The target is YhbY, an RNA-binding ribosome assembly protein from Bacillota, possibly just one domain of it: MMLTKKEKNQLKKAATNLKPVVLIGKDGITQNVIQSIQQVIKKQELIKISILKTYSGLEKEELAELLASVTSSEVVFIIGRTIILYKKNKEINAYGTN

The starting design is a 94-residue minibinder: SFELESVKVVKRKDKLRLHAKGRIGKDRYEFFYSIDKGKGRFSLYAVVEDADGDKFLVELKKYDADDSDKKLPSSVTLLLDDGKNKIRVTIRLN

A model of the two together, with the target as the first chain:
Amino acid sequence: MMLTKKEKNQLKKAATNLKPVVLIGKDGITQNVIQSIQQVIKKQELIKISILKTYSGLEKEELAELLASVTSSEVVFIIGRTIILYKKNKEINAYGTN
Amino acid sequence: SFELESVKVVKRKDKLRLHAKGRIGKDRYEFFYSIDKGKGRFSLYAVVEDADGDKFLVELKKYDADDSDKKLPSSVTLLLDDGKNKIRVTIRLN
Repeated sequence: MMLTKKEKNQLKKAATNLKPVVLIGKDGITQNVIQSIQQVIKKQELIKISILKTYSGLEKEELAELLASVTSSEVVFIIGRTIILYKKNKEINAYGTN
Repeated sequence: SFELESVKVVKRKDKLRLHAKGRIGKDRYEFFYSIDKGKGRFSLYAVVEDADGDKFLVELKKYDADDSDKKLPSSVTLLLDDGKNKIRVTIRLN
């Protein structure tokens, strides 16, 4: 699924008030992190992930793309130490994407 | 056997980011590689998708980076053995 520019802008605005649901710290990208993302994004579709200062792995752009790939989601945007991922759940579709 | 489908490379001063995609038959592979020589950091991960669509992450061991020439490498060799397939691909960065 590919988001249009309009859809990304809509999701970016909606993500402003989200609280981080997953934190990536010194332990990096663990199976638990991946499973947490998969479980939460299935229900919430649009999630915020925080990269803690203790994380010392991939640059944030590559980290975001890796997380999107392994969780079959899309990167909406990256700002500061925050990654926003989106995965449509056809049963929910709370954000009205195609 | 391994078919390299795409490579994206971003180089800046002492930093390199690489995202490579390829496949062996129906098995798909994505490599995520970052170098930060200023911080002495190197990370390499692969996301493997098998023919059934199941995905898993492989963290590849960081190699020791010798900073003797203080330059980013001119090529990167990606190595992966996931038990089913062995991948060796060299990507030129110039």

The site on the target combines helix residues (Ile34, Glu61, Glu62, Glu65, Leu66, Ser69, Val70) with loop residues (Ile29, Ser56, Gly57, Leu58, Glu59, Ser72). It offers greasy side chains, hydroxyl groups and a run of negative charges, and the binder faces it with strands 2 through 5. Every structure here is predicted, and every verdict on binding is computed from those structures, not measured. Each variant is made from the best design so far and compared with it.

What happens if we mutate the binder's tyrosine 33 to isoleucine and serine 43 to alanine?

Prediction: The variant outperforms the starting design in silico, and both mutations are carried forward. On strand 4, Ser43 rests against the target's Leu58, while Ala43 meets Gly57 as well. A methyl group plausibly suits this nonpolar spot better than a hydroxyl. Position 33, on strand 3, only grazes the target either way, and binder Arg17 stops packing against target Glu61. Neither mutation can claim the gain alone.

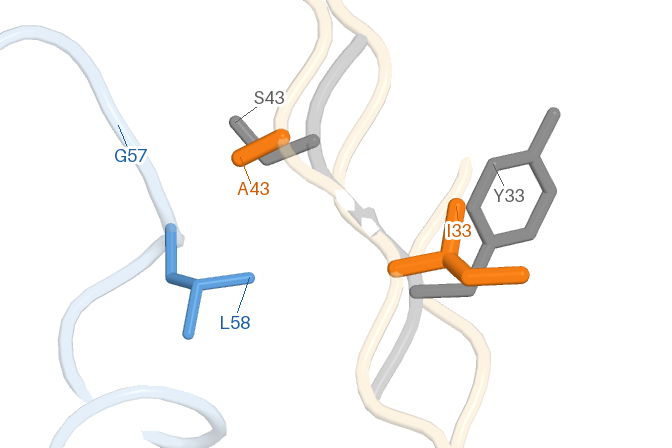
Serine 43 to alanine and tyrosine 33 to isoleucine near target Gly57 and Leu58, with old side chains gray, new ones orange and target residues blue. Each close-up shows one of several predicted models, with close polar atoms joined by dashes; only those that persist from model to model count as bonds in the text.

What about the binder's leucine 80 to isoleucine?

Prediction: It scores level with the best design so far and is not kept. Neither side chain at this strand 6 position makes lasting contact with the target.

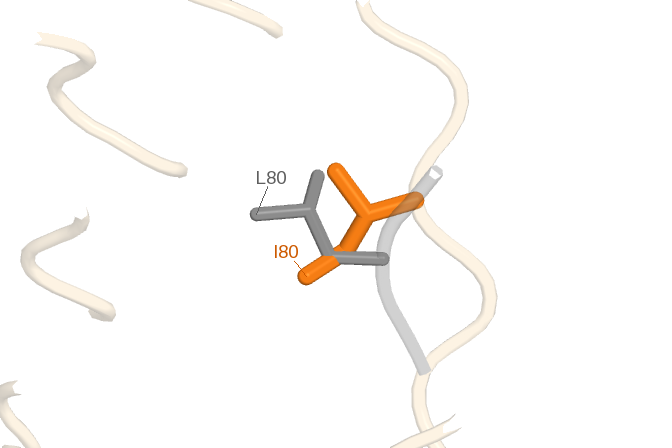
Leucine 80 to isoleucine, with no target residue close enough to draw.

Suppose the binder's tyrosine 45 goes to lysine and leucine 57 to glutamate?

Prediction: The pair underperforms badly in silico, with no reliable binding arrangement. Tyr45 on strand 4 and Leu57 on strand 5 normally cover a greasy patch formed by the target's Ile29, Ile34, Leu58 and Leu66. Burying charges there would mean stripping away their water with little compensation.

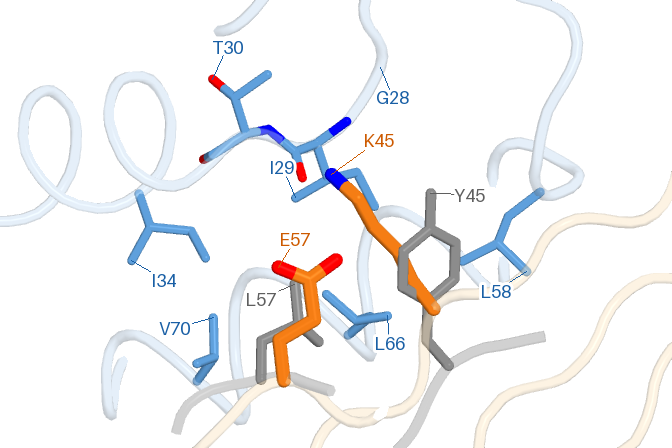
Leucine 57 to glutamate and tyrosine 45 to lysine, overlaid on the earlier pose near target Ile29, Ile34, Leu58 and Leu66.

How does the binder fare with phenylalanine 32 to threonine, arginine 41 to alanine and alanine 43 to histidine?

Prediction: It scores far below the best design so far, and its placement becomes uncertain. Before the mutations, Phe32 on strand 3 lies across the target's Leu58, Glu65 and Leu66, and Arg41 on strand 4 leans on Ser56. Smaller replacements probably leave gaps, while histidine may crowd the target's Gly57 and Leu58.

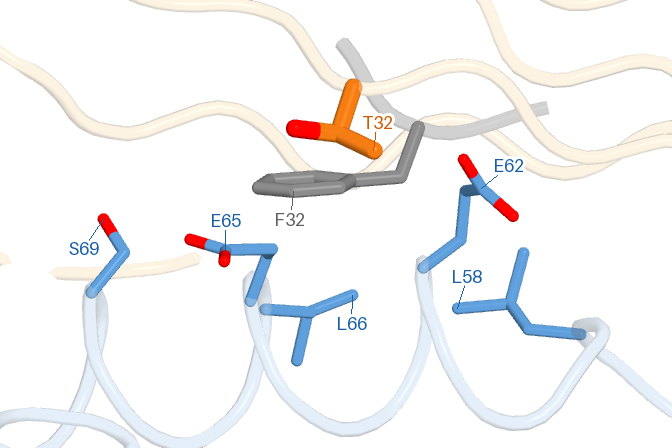
Phenylalanine 32 to threonine, overlaid on the earlier pose near target Leu58, Glu65 and Leu66.

What if the binder's leucine 18 goes to alanine, phenylalanine 32 to alanine and valine 47 to lysine?

Prediction: These mutations are predicted to destabilize the complex severely, leaving no trustworthy pose. Alanine cannot fill in for the Phe32 ring, and lysine puts a charge where Val47, on strand 4, meets the target's Ser69 and Val70. Leu18 on strand 2 has no consistent target contact, so any effect from it is likely indirect.

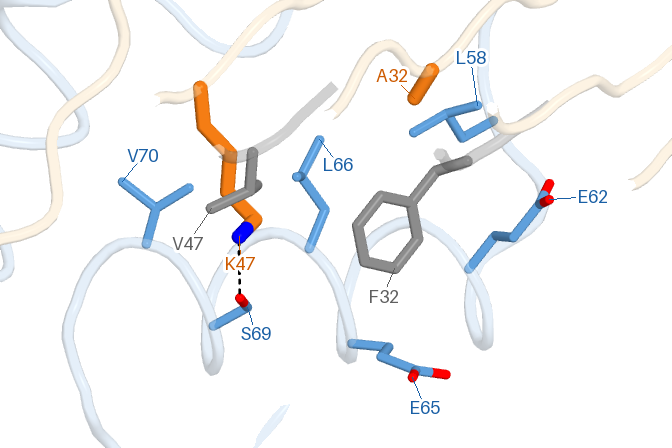
Valine 47 to lysine and phenylalanine 32 to alanine near target Leu58, Leu66, Ser69 and Val70.

On the binder's strand 5, what follows from lysine 55 to glutamate and leucine 57 to lysine?

Prediction: The variant scores far below the best design so far and cannot be placed with confidence. Lys55 normally lies along the target's Val70 and hydrogen-bonds to Ser72 and the backbone of Ser69. Glutamate cannot donate such bonds, and Lys57 would bring a charge to the target's greasy Ile29, Ile34 and Leu66.

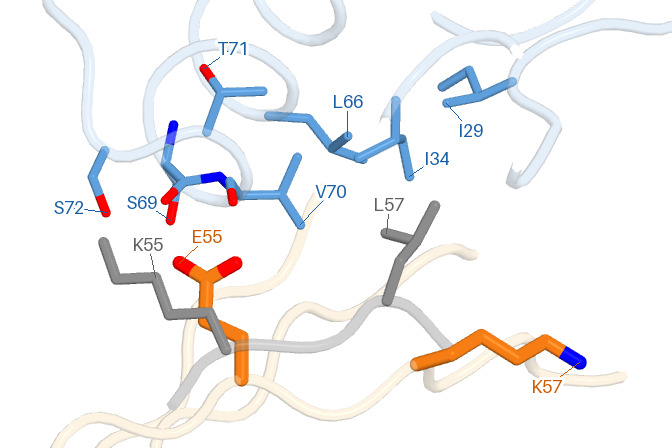
Leucine 57 to lysine and lysine 55 to glutamate, overlaid on the earlier pose near target Ile29, Leu66, Ser69 and Ser72.

Now take the binder's phenylalanine 32 to glutamine, serine 34 to glutamine and arginine 41 to tryptophan: what results?

Prediction: The trio underperforms heavily in silico, with no dependable pose. Ser34 on strand 3 ordinarily tucks against the target's Leu58 and hydrogen-bonds to the backbone of Glu59, where glutamine may be too long. Losing the Phe32 ring or adding bulk beside the target's Ser56 could matter as much.

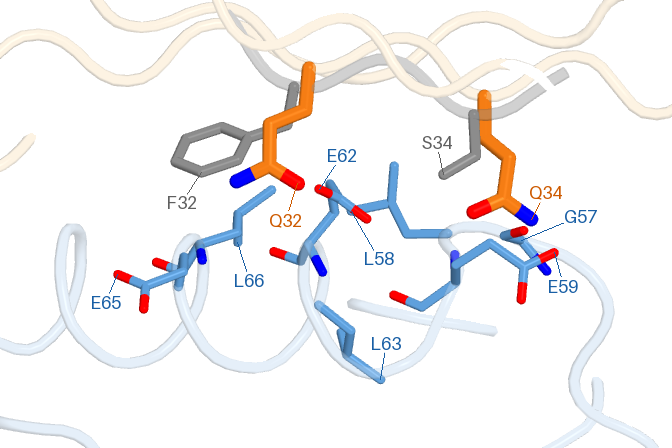
Phenylalanine 32 to glutamine and serine 34 to glutamine, overlaid on the earlier pose near target Leu58, Glu59 and Leu66.

And the binder's phenylalanine 56 to isoleucine, with leucine 57 to glutamate?

Prediction: A large destabilization is computed, and the binding geometry is unresolved. Phe56 only brushes the target's Val70, so suspicion falls on the charge replacing Leu57 against Ile29, Ile34 and Leu66. That fits the earlier charged variants at 57, although each includes another mutation.

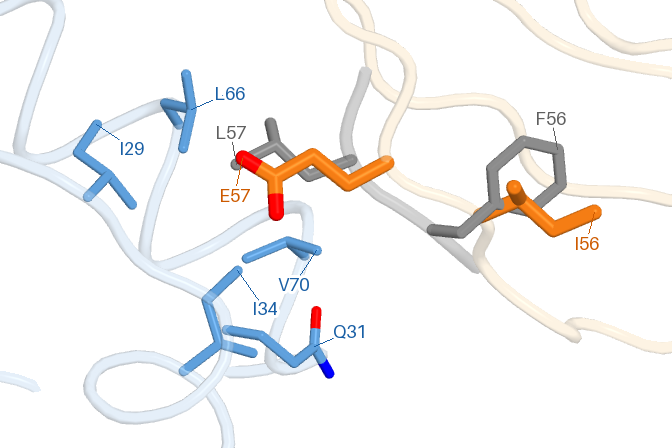
Leucine 57 to glutamate and phenylalanine 56 to isoleucine, overlaid on the earlier pose near target Ile29, Ile34, Leu66 and Val70.

What does the binder's valine 58 to tyrosine do?

Prediction: It scores above the best design so far and is carried forward. Neither residue at this strand 5 position holds a contact with the target, though binder Arg17 regains its packing against target Glu61. The effect may be indirect, and the contacts do not really explain it.

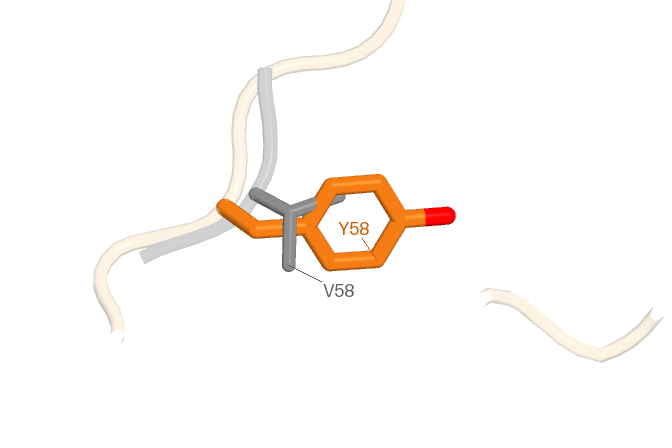
Valine 58 to tyrosine, with no target residue close enough to draw.

What should we expect from the binder's arginine 17 to lysine and phenylalanine 32 to glutamate?

Prediction: This variant underperforms by a wide margin in silico, and its pose is in doubt. Arg17, on strand 2, normally forms salt bridges with the target's Glu61 and Glu62. Lysine keeps the charge but lacks arginine's broad hydrogen-bonding head. Glu32 would put acid beside the target's Glu65 and uncover its leucines, which seems the harsher change.

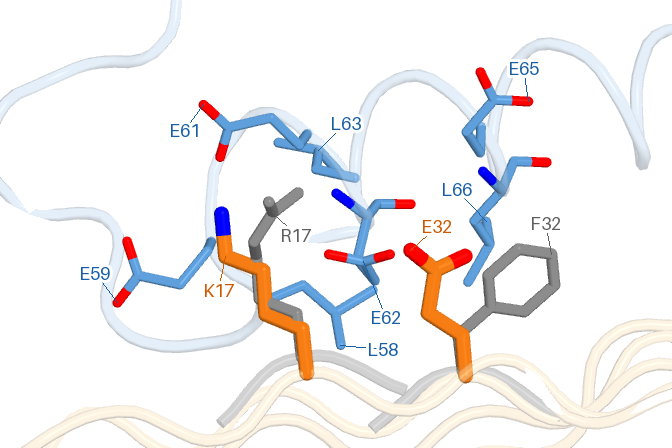
Arginine 17 to lysine and phenylalanine 32 to glutamate, overlaid on the earlier pose near target Leu58, Glu61, Glu62 and Glu65.

How about the binder's aspartate 36 to tyrosine?

Prediction: The computed stability is essentially unchanged, and the mutation is not kept. Asp36 on strand 3 sits near the like-charged target Glu59. Tyrosine removes that repulsion but only skims the loop. Binder Lys15 gains a salt bridge to Glu59 while Arg17 loses its bridge to Glu61, and Phe32 trades the target's Leu58 for Ser69, so gains and losses may cancel.

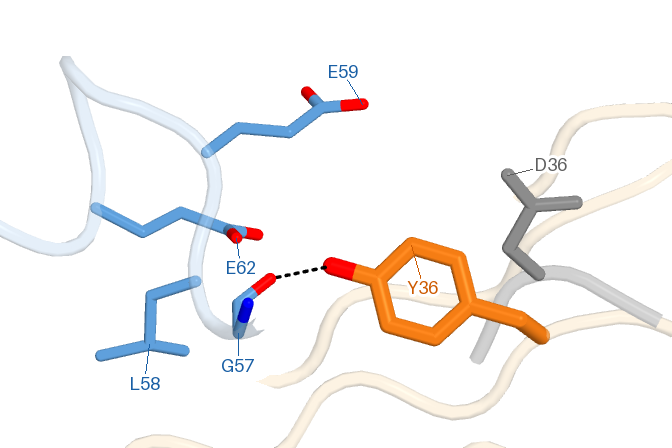
Aspartate 36 to tyrosine near target Gly57, Leu58 and Glu59, with the old binder overlaid on the new pose.

What comes of the binder's valine 47 to serine and lysine 62 to alanine?

Prediction: The pair is predicted to destabilize the complex greatly, with no convincing placement. Serine would give up the greasy fit of Val47 against the target's Val70. Lys62, in a loop, only grazes the target's Lys26, Ser56 and Gly57, making position 47 the likelier cause.

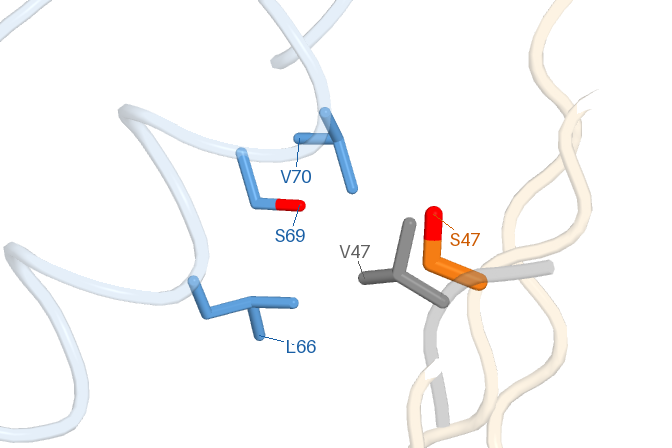
Valine 47 to serine near target Leu66, Ser69 and Val70.

Consider the binder's lysine 8 to arginine, arginine 41 to lysine and leucine 79 to serine: how do they fare?

Prediction: Together they outperform the best design so far in silico, and all are carried forward. Where Arg41 merely leans on the target's Ser56, Lys41 hydrogen-bonds to it. That may help, but positions 8 and 79, on strands 1 and 6, could contribute despite having no persistent target contact before or after.

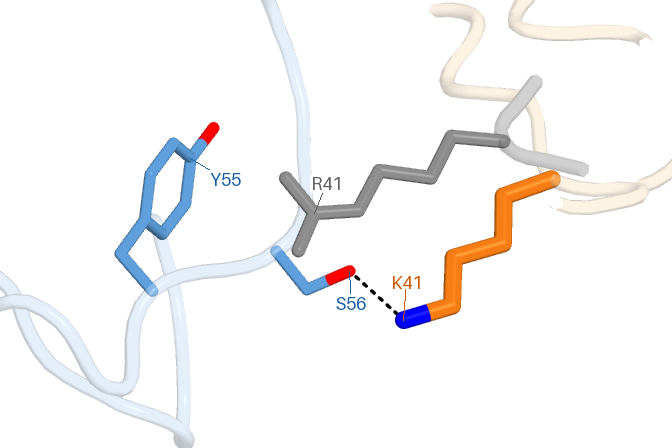
Arginine 41 to lysine near target Tyr55 and Ser56.

What if the binder's leucine 18 goes to tyrosine, glutamate 30 to histidine and lysine 55 to threonine?

Prediction: The result scores far below the best design so far. On strand 3, His30 rests against the target's Glu65 in place of Glu30's hydrogen bond to Ser69. The shorter Thr55 bonds to the backbone of Val70 but loses the bonds to Ser69 and Ser72, and Tyr18 loses a faint contact with Glu62. Binder Arg8 and His19 find new polar partners, apparently too little to offset these losses and the reduced packing of Arg17 and Phe32.

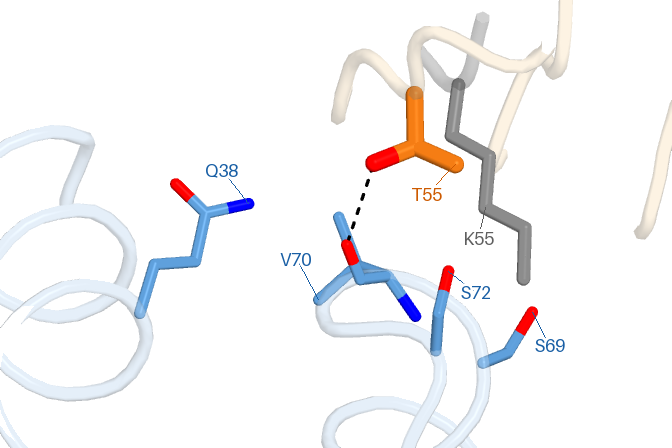
Lysine 55 to threonine near target Ser69, Val70 and Ser72.

Where do the binder's isoleucine 33 to valine and valine 47 to glutamine lead?

Prediction: They underperform markedly in silico. Position 33 keeps its glancing contacts. Gln47 still touches the target's Val70 and adds hydrogen bonds to Ser69 and the Val70 backbone, while binder Lys55 stops packing against Ser69. Extra hydrogen bonds need not be a gain: as the lysine and serine variants also suggest, this spot seems to prefer a compact nonpolar side chain.

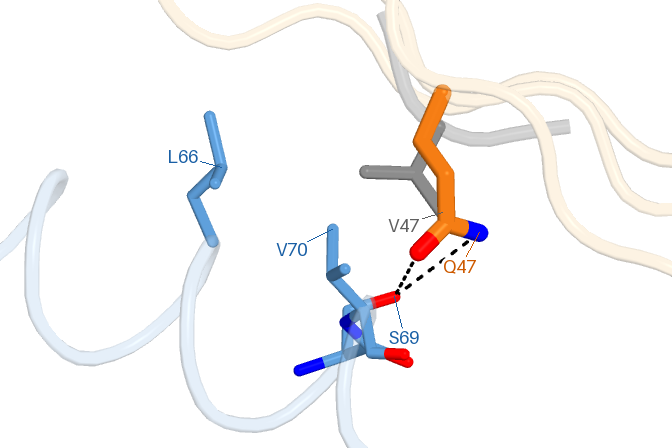
Valine 47 to glutamine near target Leu66, Ser69 and Val70.

What is the effect of the binder's glutamate 30 to asparagine?

Prediction: It scores below the best design so far and is dropped. Glu30 hydrogen-bonds to the target's Ser69, whereas the shorter, neutral Asn30 hardly reaches it. With no other mutation present, the lost bond is a reasonable explanation.

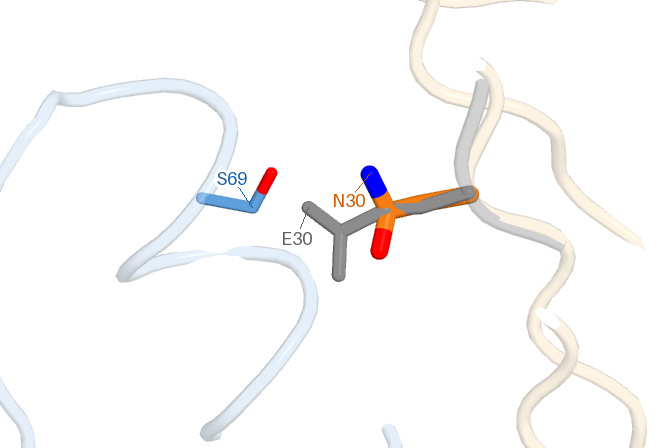
Glutamate 30 to asparagine near target Ser69.

The best design overall carries lysine 8 to arginine, tyrosine 33 to isoleucine, arginine 41 to lysine, serine 43 to alanine, valine 58 to tyrosine and leucine 79 to serine. It far outperforms the start in silico, with a confidently predicted interface: SFELESVRVVKRKDKLRLHAKGRIGKDRYEFFISIDKGKGKFALYAVVEDADGDKFLYELKKYDADDSDKKLPSSVTLSLDDGKNKIRVTIRLN

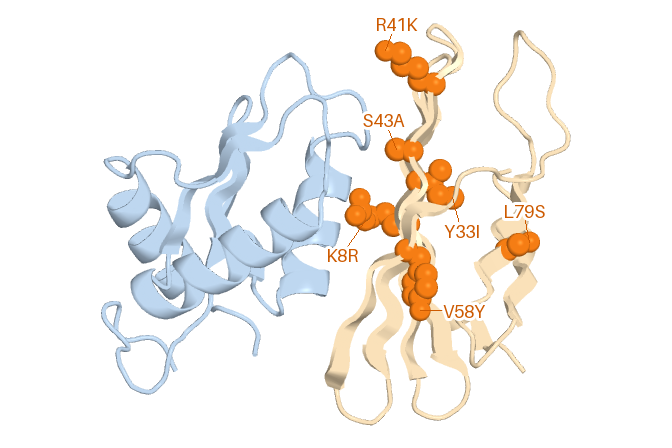
The final complex, with the target pale blue, the binder pale orange and side chains that differ from the start as orange spheres.

What, then, does this target want from a binder? The predictions favor a nonpolar center, with binder Phe32, Tyr45, Val47 and Leu57 covering the target's Ile29, Leu58, Leu66 and Val70. That means aromatic rings at 32 and 45, aliphatic side chains at 47 and 57, and small residues at 34 and 43 beside the target's Leu58.

Around that center they favor polar side chains with reach: binder Arg17 for the target's Glu61 and Glu62, Glu30 for Ser69, Lys55 for Ser69 and Ser72, and Lys41 for Ser56. They disfavor charged or polar replacements in the center, extra bulk at 34 or 43, and shorter residues at 30 or 55. Most of these preferences are inferred from combined mutations, and only Glu30 among these contacts is tested alone.